Side-chain changes in an antibody Fv against a DUF86 domain-containing protein

The target is a DUF86 domain-containing protein from Chloroflexota.

Target sequence: MTRGQQIYCRDILDRIRRIESYTSGGREAFIASELSQDGVIRSLEVIGEVVKRMDLSLLAQHPDIAWSDFAGFRDVLIHQYNNVRIDLVWRFAQEDLPALKQAVTALLRHLEDAADSSGALSDG

Starting Fv, numbered sequentially along each chain: VH: QVQLQQWGAGLLKPSETLSLTCAVYGGLVRRQSYSWIRQPPGKGLEWIGEINFLEITNYNPSLKSRVTMSVDTSKNQFSLKVSSVTAADTAVYFCARKIPSGRGPYVWGKGTTVTVSS VL: QSVLTQPPSASGTPGQRVSISCSGSSSNIGSSAVWWYQQLPGTAPKLLIFENNQRPSGVPDRFSGSKSGTSASLAISGLRSEDEADYYCAAFDKSDFMGVFGTGTKVTVL

Computed backbone of the complex, before any changes:
């Protein structure tokens, strides 16, 4: 339960690091690279699938994050892919992704602290 | 907590364009998704459309040809335009913000009454 | 266009239990979470139930929601005069790719 939620948080953080890597070359490089664009879009899709498995009580700790938009992103791609604007994907990666990273990092630390508190240090 | 304040012209003639604005307080507009819903006098709620965190719009198919939703990140606002209005567009129009962990509207504006003269 | 069907009215005396049905299809209630709204006269709707059966903070536990197949139900136990309002179910329809509301139910406290 708690361990599973920790794994989900780490999965999201791993995907965020991939997005950071795919966008590290700057805006012009990103706009010119369909590979980087597809990498970011795929990473957002995976983040959304992981969010579906996270406890609602954890997500509620960070109400400023659009968790349901992530969770629904695959459906948007199926029905509305032609409407995905690459310039807005870039803006999200630069301006909004740090808030997601901060929120998931805080959730992971919360879960790790709860696990550490339940693990009493016994020293005979 | 997030609050919504909405405004726009309340009286229109047929063929004019309805334009409504909703300001977001206590949060950033670009990080969440929003909806517009309307309610004709004495009738039920009708979903008009939604705009998500990547500004991807999704409209009620029966209205799609006449509806535009947009976001102004510099003013922290989102808006609705309905072109070529008729008396059938007379309604109270509500802006709403979706709950982060769900798809339905959670925070609602107070509504703007729009009357289209016959 | 997809429609969620509700009875037009429901009534009860104070303290009774009132249930409101919401009938949809496999493309909406059958595949998406159900939401319920209370609308007092002259006001914006207020969220009562989200994700089929979850209550937001401040909603009394006498309001409960359930979903089975393509149908949903809102129950109001311990009915009070302040519960007299219009009630709407809502769900996302995956076939039309749009939100849909129920036809609405006026609850009267006798």
């Amino acid at each position: 339960m708690t361990r599973g939620q920790q794994i989900y948080c780490r999965d999201i953080l791993d995907r965020i690091r991939r997005i950071e890597s795919y966008t590290s070359g700057g805006r012009e490089a990103f706009i010119a690279s369909e590979l980087s664009q597809d990498g970011v879009i795929r990473s957002l899709e995976v983040i959304g699938e992981v969010v579906k498995r996270m406890d609602l009580s954890l997500l509620a700790q960070h109400p400023d994050i659009a968790w349901s938009d992530f969770a629904g992103f695959r459906d948007v791609l199926i029905h509305q892919y032609n409407n995905v604007r690459i310039d807005l994907v870039w803006r999200f990666a630069q301006e909004d992704l740090p808030a997601l990273k901060q929120a998931v990092t805080a959730l992971l630390r919360h879960l790790e602290d709860a696990a550490d508190s339940s693990g009493a240090l016994s020293d005979g | 907590q997030v609050q919504l304040q909405q405004w726009g012209a309340g009286l229109l003639k047929p063929s004019e364009t309805l334009s409504l604005t909703c300001a977001v307080y206590g949060g950033l507009v670009r990080r969440q998704s929003y909806s517009w819903i309307r309610q004709p006098p004495g009738k039920g709620l009708e979903w008009i459309g939604e705009i998500n965190f990547l500004e991807i719009t999704n409209y009620n198919p029966s209205l799609k040809s006449r509806v535009t939703m947009s976001v102004d990140t510099s003013k922290n606002q989102f808006s609705l335009k309905v072109s070529s209005v008729t008396a059938a567009d007379t309604a109270v129009y509500f802006c709403a913000r979706k709950i982060p962990s769900g798809r339905g509207p959670y925070v609602w504006g107070k509504g703007t009454t729009v009357t289209v003269s016959s | 266009q997809s429609v969620l069907t509700q009875p037009p009215s429901a009534s009860g005396t104070p303290g009774q239990r009132v249930s409101i049905s919401c009938s949809g299809s496999s493309s909406n209630i059958g595949s998406s979470a159900v939401w319920w709204y209370q609308q007092l006269p002259g006001t914006a709707p207020k969220l009562l139930i989200f994700e089929n059966n979850q209550r937001p903070s401040g909603v009394p536990d006498r309001f409960s929601g359930s979903k089975s197949g393509t149908s949903a139900s809102l129950a109001i136990s311990g009915l009070r005069s302040e519960d007299e309002a219009d009630y709407y179910c809502a769900a996302f329809d995956k076939s039309d790719f749009m939100g849909v509301f129920g036809t609405g139910t006026k609850v009267t406290v006798l």

All structures and outcomes here are computed predictions rather than measurements.

Carrying heavy-chain F53Y, the first candidate is predicted to bind far more weakly than the starting design. F53 rests against target D69, F70 and F92, and its backbone hydrogen-bonds to D69. The tyrosine variant cannot be placed reliably on the target, so its contacts are unknown. This largely aromatic site may have no room for an added hydroxyl.

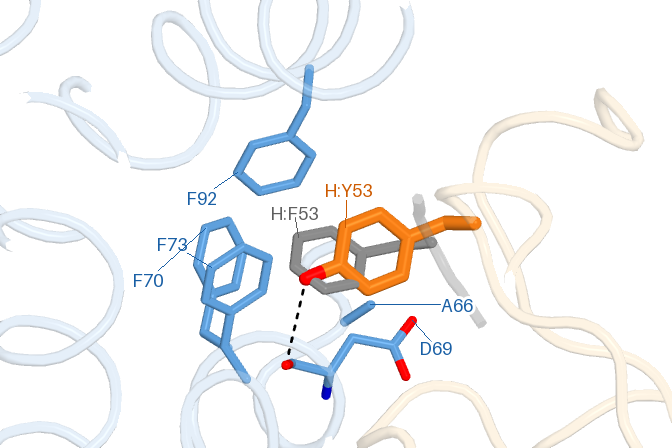
Heavy-chain F53Y with target A66, D69, F70, F73 and F92, showing the old side chain in gray, the new one in orange and the target residues in blue. In every panel, a dashed line is a polar contact in that particular model; the text follows the consensus of the predictions, so the two can differ.

If heavy-chain Q32F and P100I were made together, predicted binding would stay about the same. Q32 hydrogen-bonds to the backbone of target P63 and D64, whereas F32 lies along D64, I65 and A66. I100 gives up the proline's backbone hydrogen bonds to target S68 and leans on P63 and W67. Both changes trade hydrogen bonds for packing, their effects cannot be separated, and the pair is set aside.

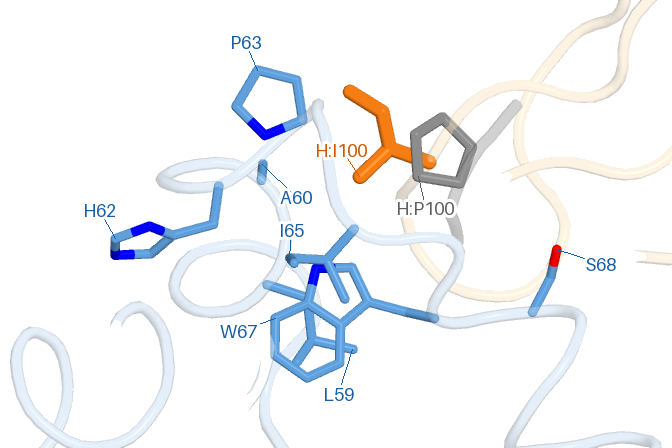
Heavy-chain P100I with target L59, A60, H62, P63, I65, W67 and S68.

Light-chain F97T, compared with the starting design, produces looser predicted binding. In CDR-L3, the phenylalanine spans target D75, V76, H79 and Q80. Threonine reaches only H79, and its new hydrogen bond there apparently cannot replace the ring's broad coverage.

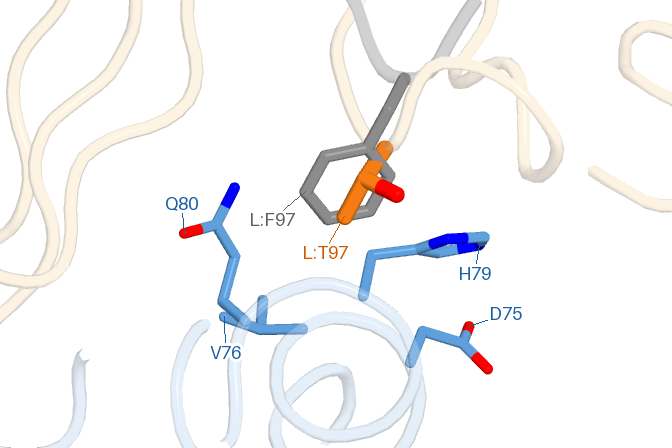
Light-chain F97T with target D75, V76, H79 and Q80.

With heavy-chain N52I, the Fv is predicted to be a stronger binder. The CDR-H2 asparagine only grazes target D69 and V76, while isoleucine settles against D69. Elsewhere, heavy-chain R31 gains a hydrogen bond to the backbone of target E95, and heavy-chain I56 loses its contact with target V84. The benefit may come from local packing or from these wider adjustments. This candidate becomes the best design so far.

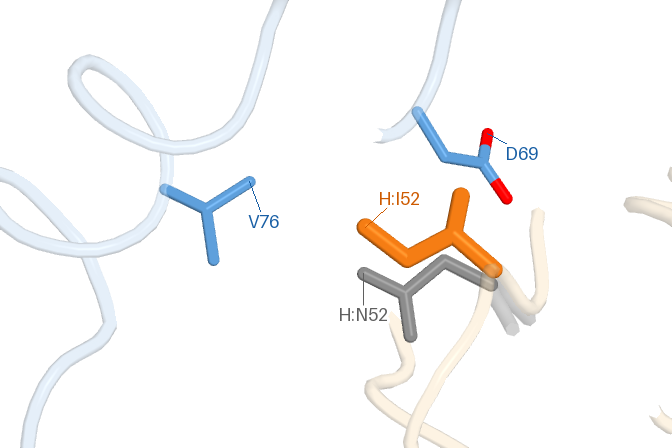
Heavy-chain N52I with target D69 and V76.

If heavy-chain R31S were added to that design, binding would be expected to suffer. The CDR-H1 arginine forms a salt bridge with target D96 as well as its bond to the E95 backbone. Serine, short and uncharged, makes neither and merely brushes target D64 and A66, which probably explains the decline.

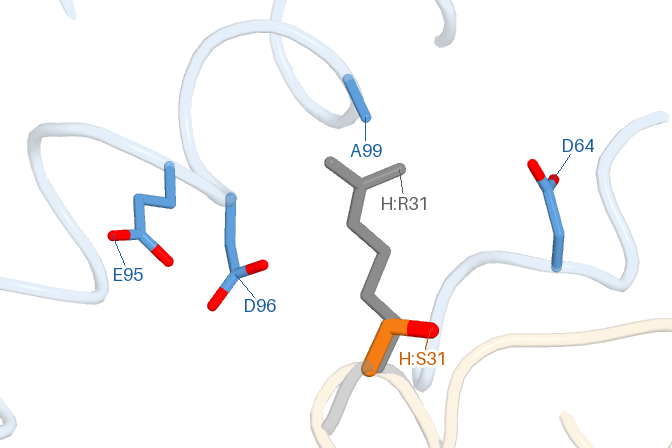
Heavy-chain R31S with target D64, E95, D96 and A99.

Heavy-chain R31K also gives looser modelled binding than the best design so far. Lysine keeps the positive charge but hardly reaches target D96 and makes no bond to E95. Heavy-chain R97 also loses a hydrogen bond to the backbone of target P63. Charge alone seems insufficient, perhaps because arginine's flat guanidinium group can donate hydrogen bonds across a wider span.

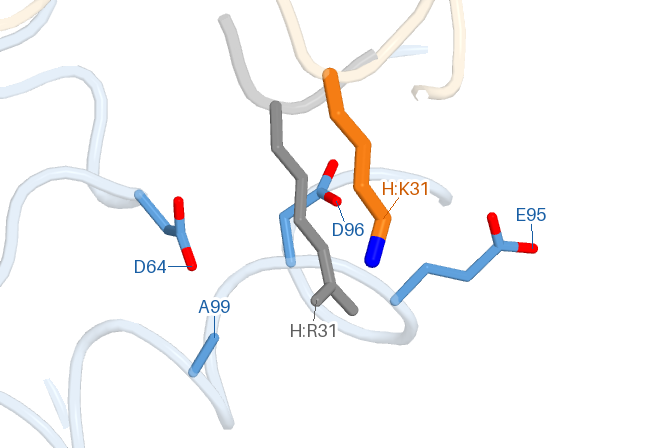
Heavy-chain R31K with target D64, E95, D96 and A99.

Carrying heavy-chain L54R, the Fv is predicted to bind far more weakly. The CDR-H2 leucine sits among target F73, V89 and F92, a nonpolar patch where burying a charge would be costly. Arginine instead pairs with target D96 in an altered pose, while heavy-chain R30 loses its salt bridge to D96 and heavy-chain R31 its bond to E95. New packing elsewhere, on target L56, W67 and L88, apparently does not compensate.

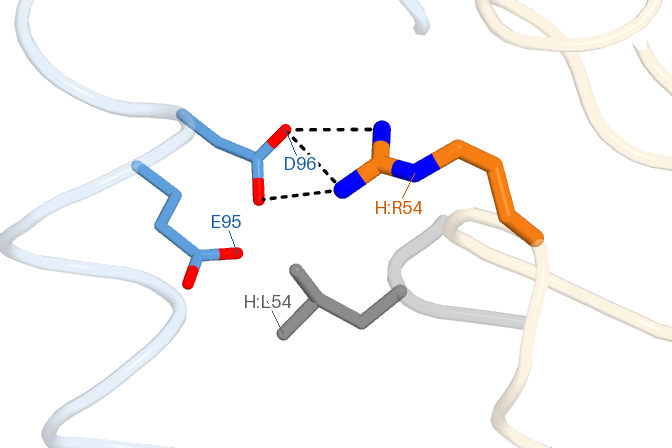
Heavy-chain L54R with target E95 and D96, the old binder laid onto the new pose.

If heavy-chain R97D were made, predicted binding would be severely compromised. The CDR-H3 arginine hydrogen-bonds to the backbone of target P63. Aspartate finds no lasting contact, and heavy-chain P100 loses a backbone hydrogen bond to target S68. So large an effect suggests more than lost bonds: reversing the charge may unsettle the loop, or be unfavorable near an acidic target surface.

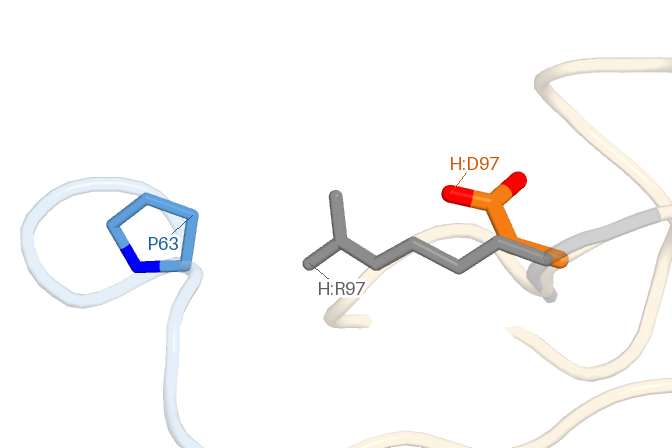
Heavy-chain R97D with target P63.

Heavy-chain R31L, set against the best design so far, loosens computed binding. Leucine touches target D96 and forms a backbone-to-backbone hydrogen bond with A66, but the salt bridge and the bond to E95 are gone. Small, positively charged and hydrophobic replacements all fall short, which points to arginine's particular combination of reach, charge and hydrogen bonding.

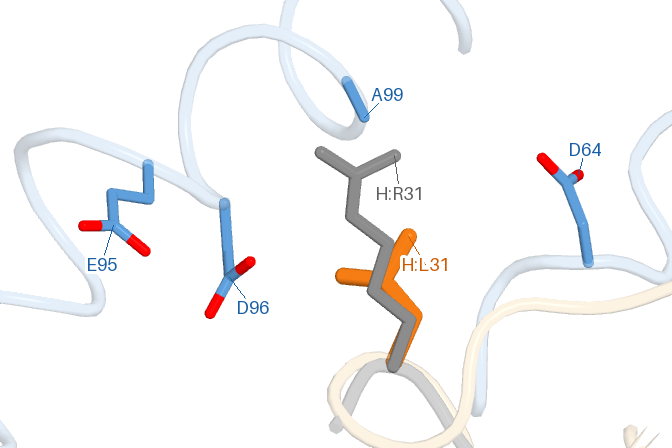
Heavy-chain R31L with target D64, E95, D96 and A99.

With heavy-chain G102K, the Fv is expected to be a weaker binder. Position 102 keeps its backbone hydrogen bond to target S68, but nearby heavy-chain P100 loses its own bonds to that serine. Glycine allows backbone shapes that other residues resist, so lysine may distort CDR-H3 while adding no contact in return.

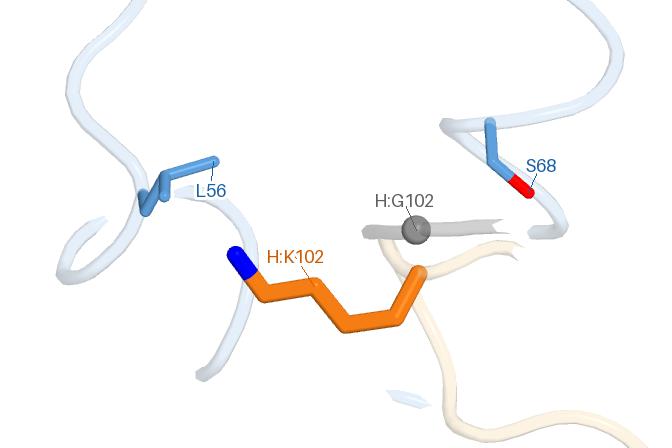
Heavy-chain G102K with target L56 and S68.

If heavy-chain L54V were made, modelled binding would fall sharply. No reliable bound arrangement emerges for this candidate. Valine is nonpolar but shorter than leucine and branched closer to the backbone, so it may fail to fill the space among target F73, V89 and F92. Taken with the arginine result, this suggests that the site selects for both shape and hydrophobicity.

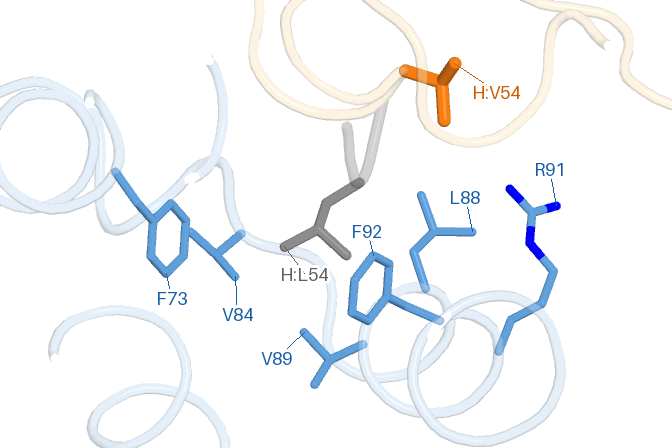
Heavy-chain L54V, laid onto the earlier design's pose, with target F73, V84, L88, V89, R91 and F92.

Heavy-chain I99H produces tighter predicted binding than the best design so far. Isoleucine makes only glancing contact with target S68, whereas the histidine's backbone hydrogen-bonds to it. Because the ring itself has no evident target partner, it may act indirectly, through the shape of CDR-H3. The change is carried forward alongside N52I.

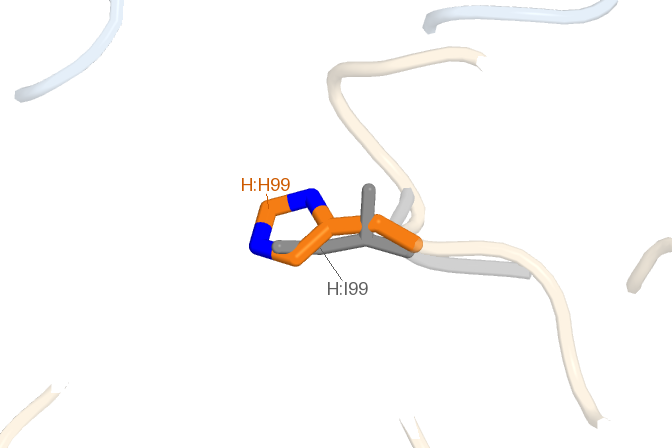
Heavy-chain I99H, with no target residue close enough to be drawn.

Carrying heavy-chain S101L, the Fv is predicted to bind about as well as the best design so far. Serine skims target L56, L59, A60, W67 and S68, and leucine fits more closely against L59, A60 and W67. The contacts do not explain why this added packing brings no gain. Serine stays.

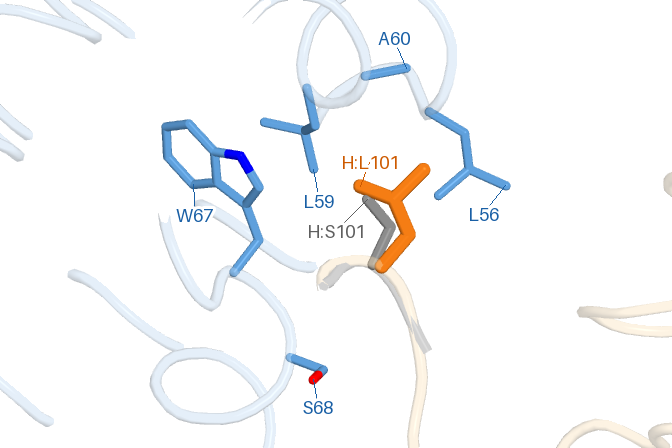
Heavy-chain S101L with target L56, L59, A60, W67 and S68.

If heavy-chain Q32F and I52N were made together, predicted binding would improve. F32 exchanges a hydrogen bond to the backbone of target D64 for packing along D64, I65 and A66, a loop that a flat ring can plausibly cover. Position 52 returns to asparagine and to faint contact with target D69 and V76.

Elsewhere, heavy-chain R30, S33 and I56 gain contacts with target R91, D69 and Q80, respectively, while heavy-chain F53, N58 and R97 lose hydrogen bonds to target D69, Q80 and P63. Neither change can be credited alone, and the earlier gain from isoleucine at position 52 may depend on its surroundings. Both changes are kept in the new best design so far.

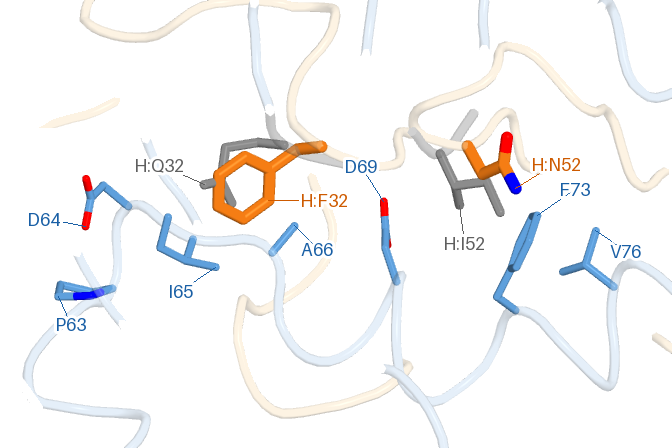
Heavy-chain Q32F and I52N with target P63, D64, I65, A66, D69, F73 and V76.

Heavy-chain P100N, compared with that design, gives roughly equivalent computed binding. Like proline, asparagine rests on target P63 and hydrogen-bonds through its backbone to W67 and S68. These bonds evidently do not require the proline ring, and the change is not adopted.

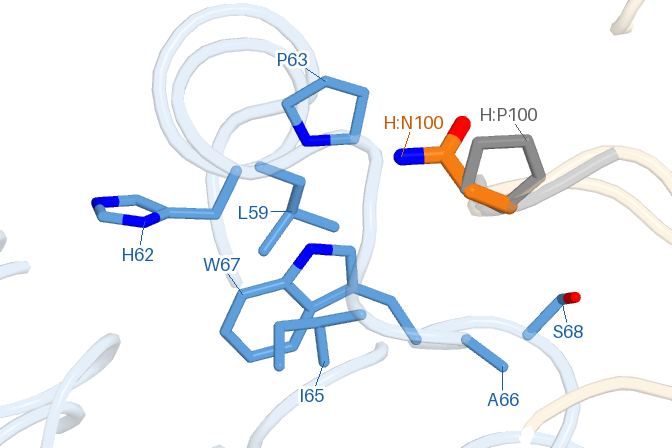
Heavy-chain P100N with target L59, H62, P63, I65, A66, W67 and S68.

The best design overall differs from the start by heavy-chain Q32F and I99H, with position 52 back at asparagine. It is predicted to bind far better than the starting design, and its interface is modelled with confidence.

Final Fv: VH: QVQLQQWGAGLLKPSETLSLTCAVYGGLVRRFSYSWIRQPPGKGLEWIGEINFLEITNYNPSLKSRVTMSVDTSKNQFSLKVSSVTAADTAVYFCARKHPSGRGPYVWGKGTTVTVSS VL: QSVLTQPPSASGTPGQRVSISCSGSSSNIGSSAVWWYQQLPGTAPKLLIFENNQRPSGVPDRFSGSKSGTSASLAISGLRSEDEADYYCAAFDKSDFMGVFGTGTKVTVL

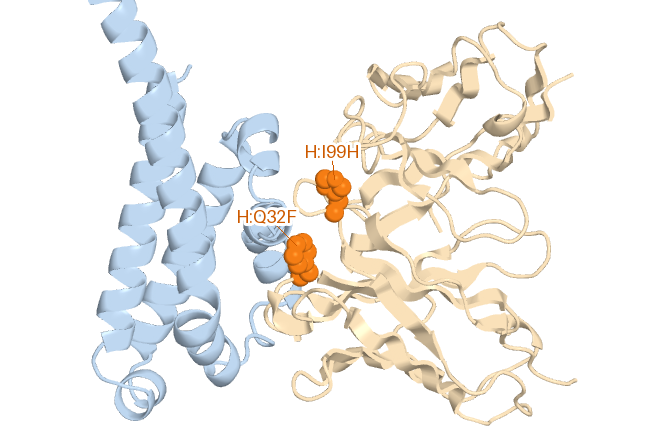
The whole final complex, with the target in pale blue, the binder in pale orange and the side chains of heavy-chain F32 and H99 as orange spheres.

For this target, the predictions favor a closely fitted nonpolar center. Heavy-chain F53 and L54 cover target F70, F73, L88, V89 and F92, and a broad ring at light-chain position 97 covers target D75, V76 and H79. Around them they favor complementary charges, most clearly arginine at heavy-chain position 31 for target E95 and D96. Heavy-chain R30, E55, K98 and R103 also form modelled salt bridges, although their importance is untested.

In CDR-H3, the predictions favor a loop that presents its backbone to target W67 and S68, with arginine at heavy-chain position 97, histidine at 99 and glycine at 102. Positions 100 and 101 are more tolerant, and phenylalanine at heavy-chain position 32 is favored in the company of N52 and H99. The predictions argue against adding a hydroxyl to heavy-chain F53, shortening or charging L54, replacing R31, reversing the charge of R97, putting lysine in place of G102, or trading light-chain F97 for a small polar side chain.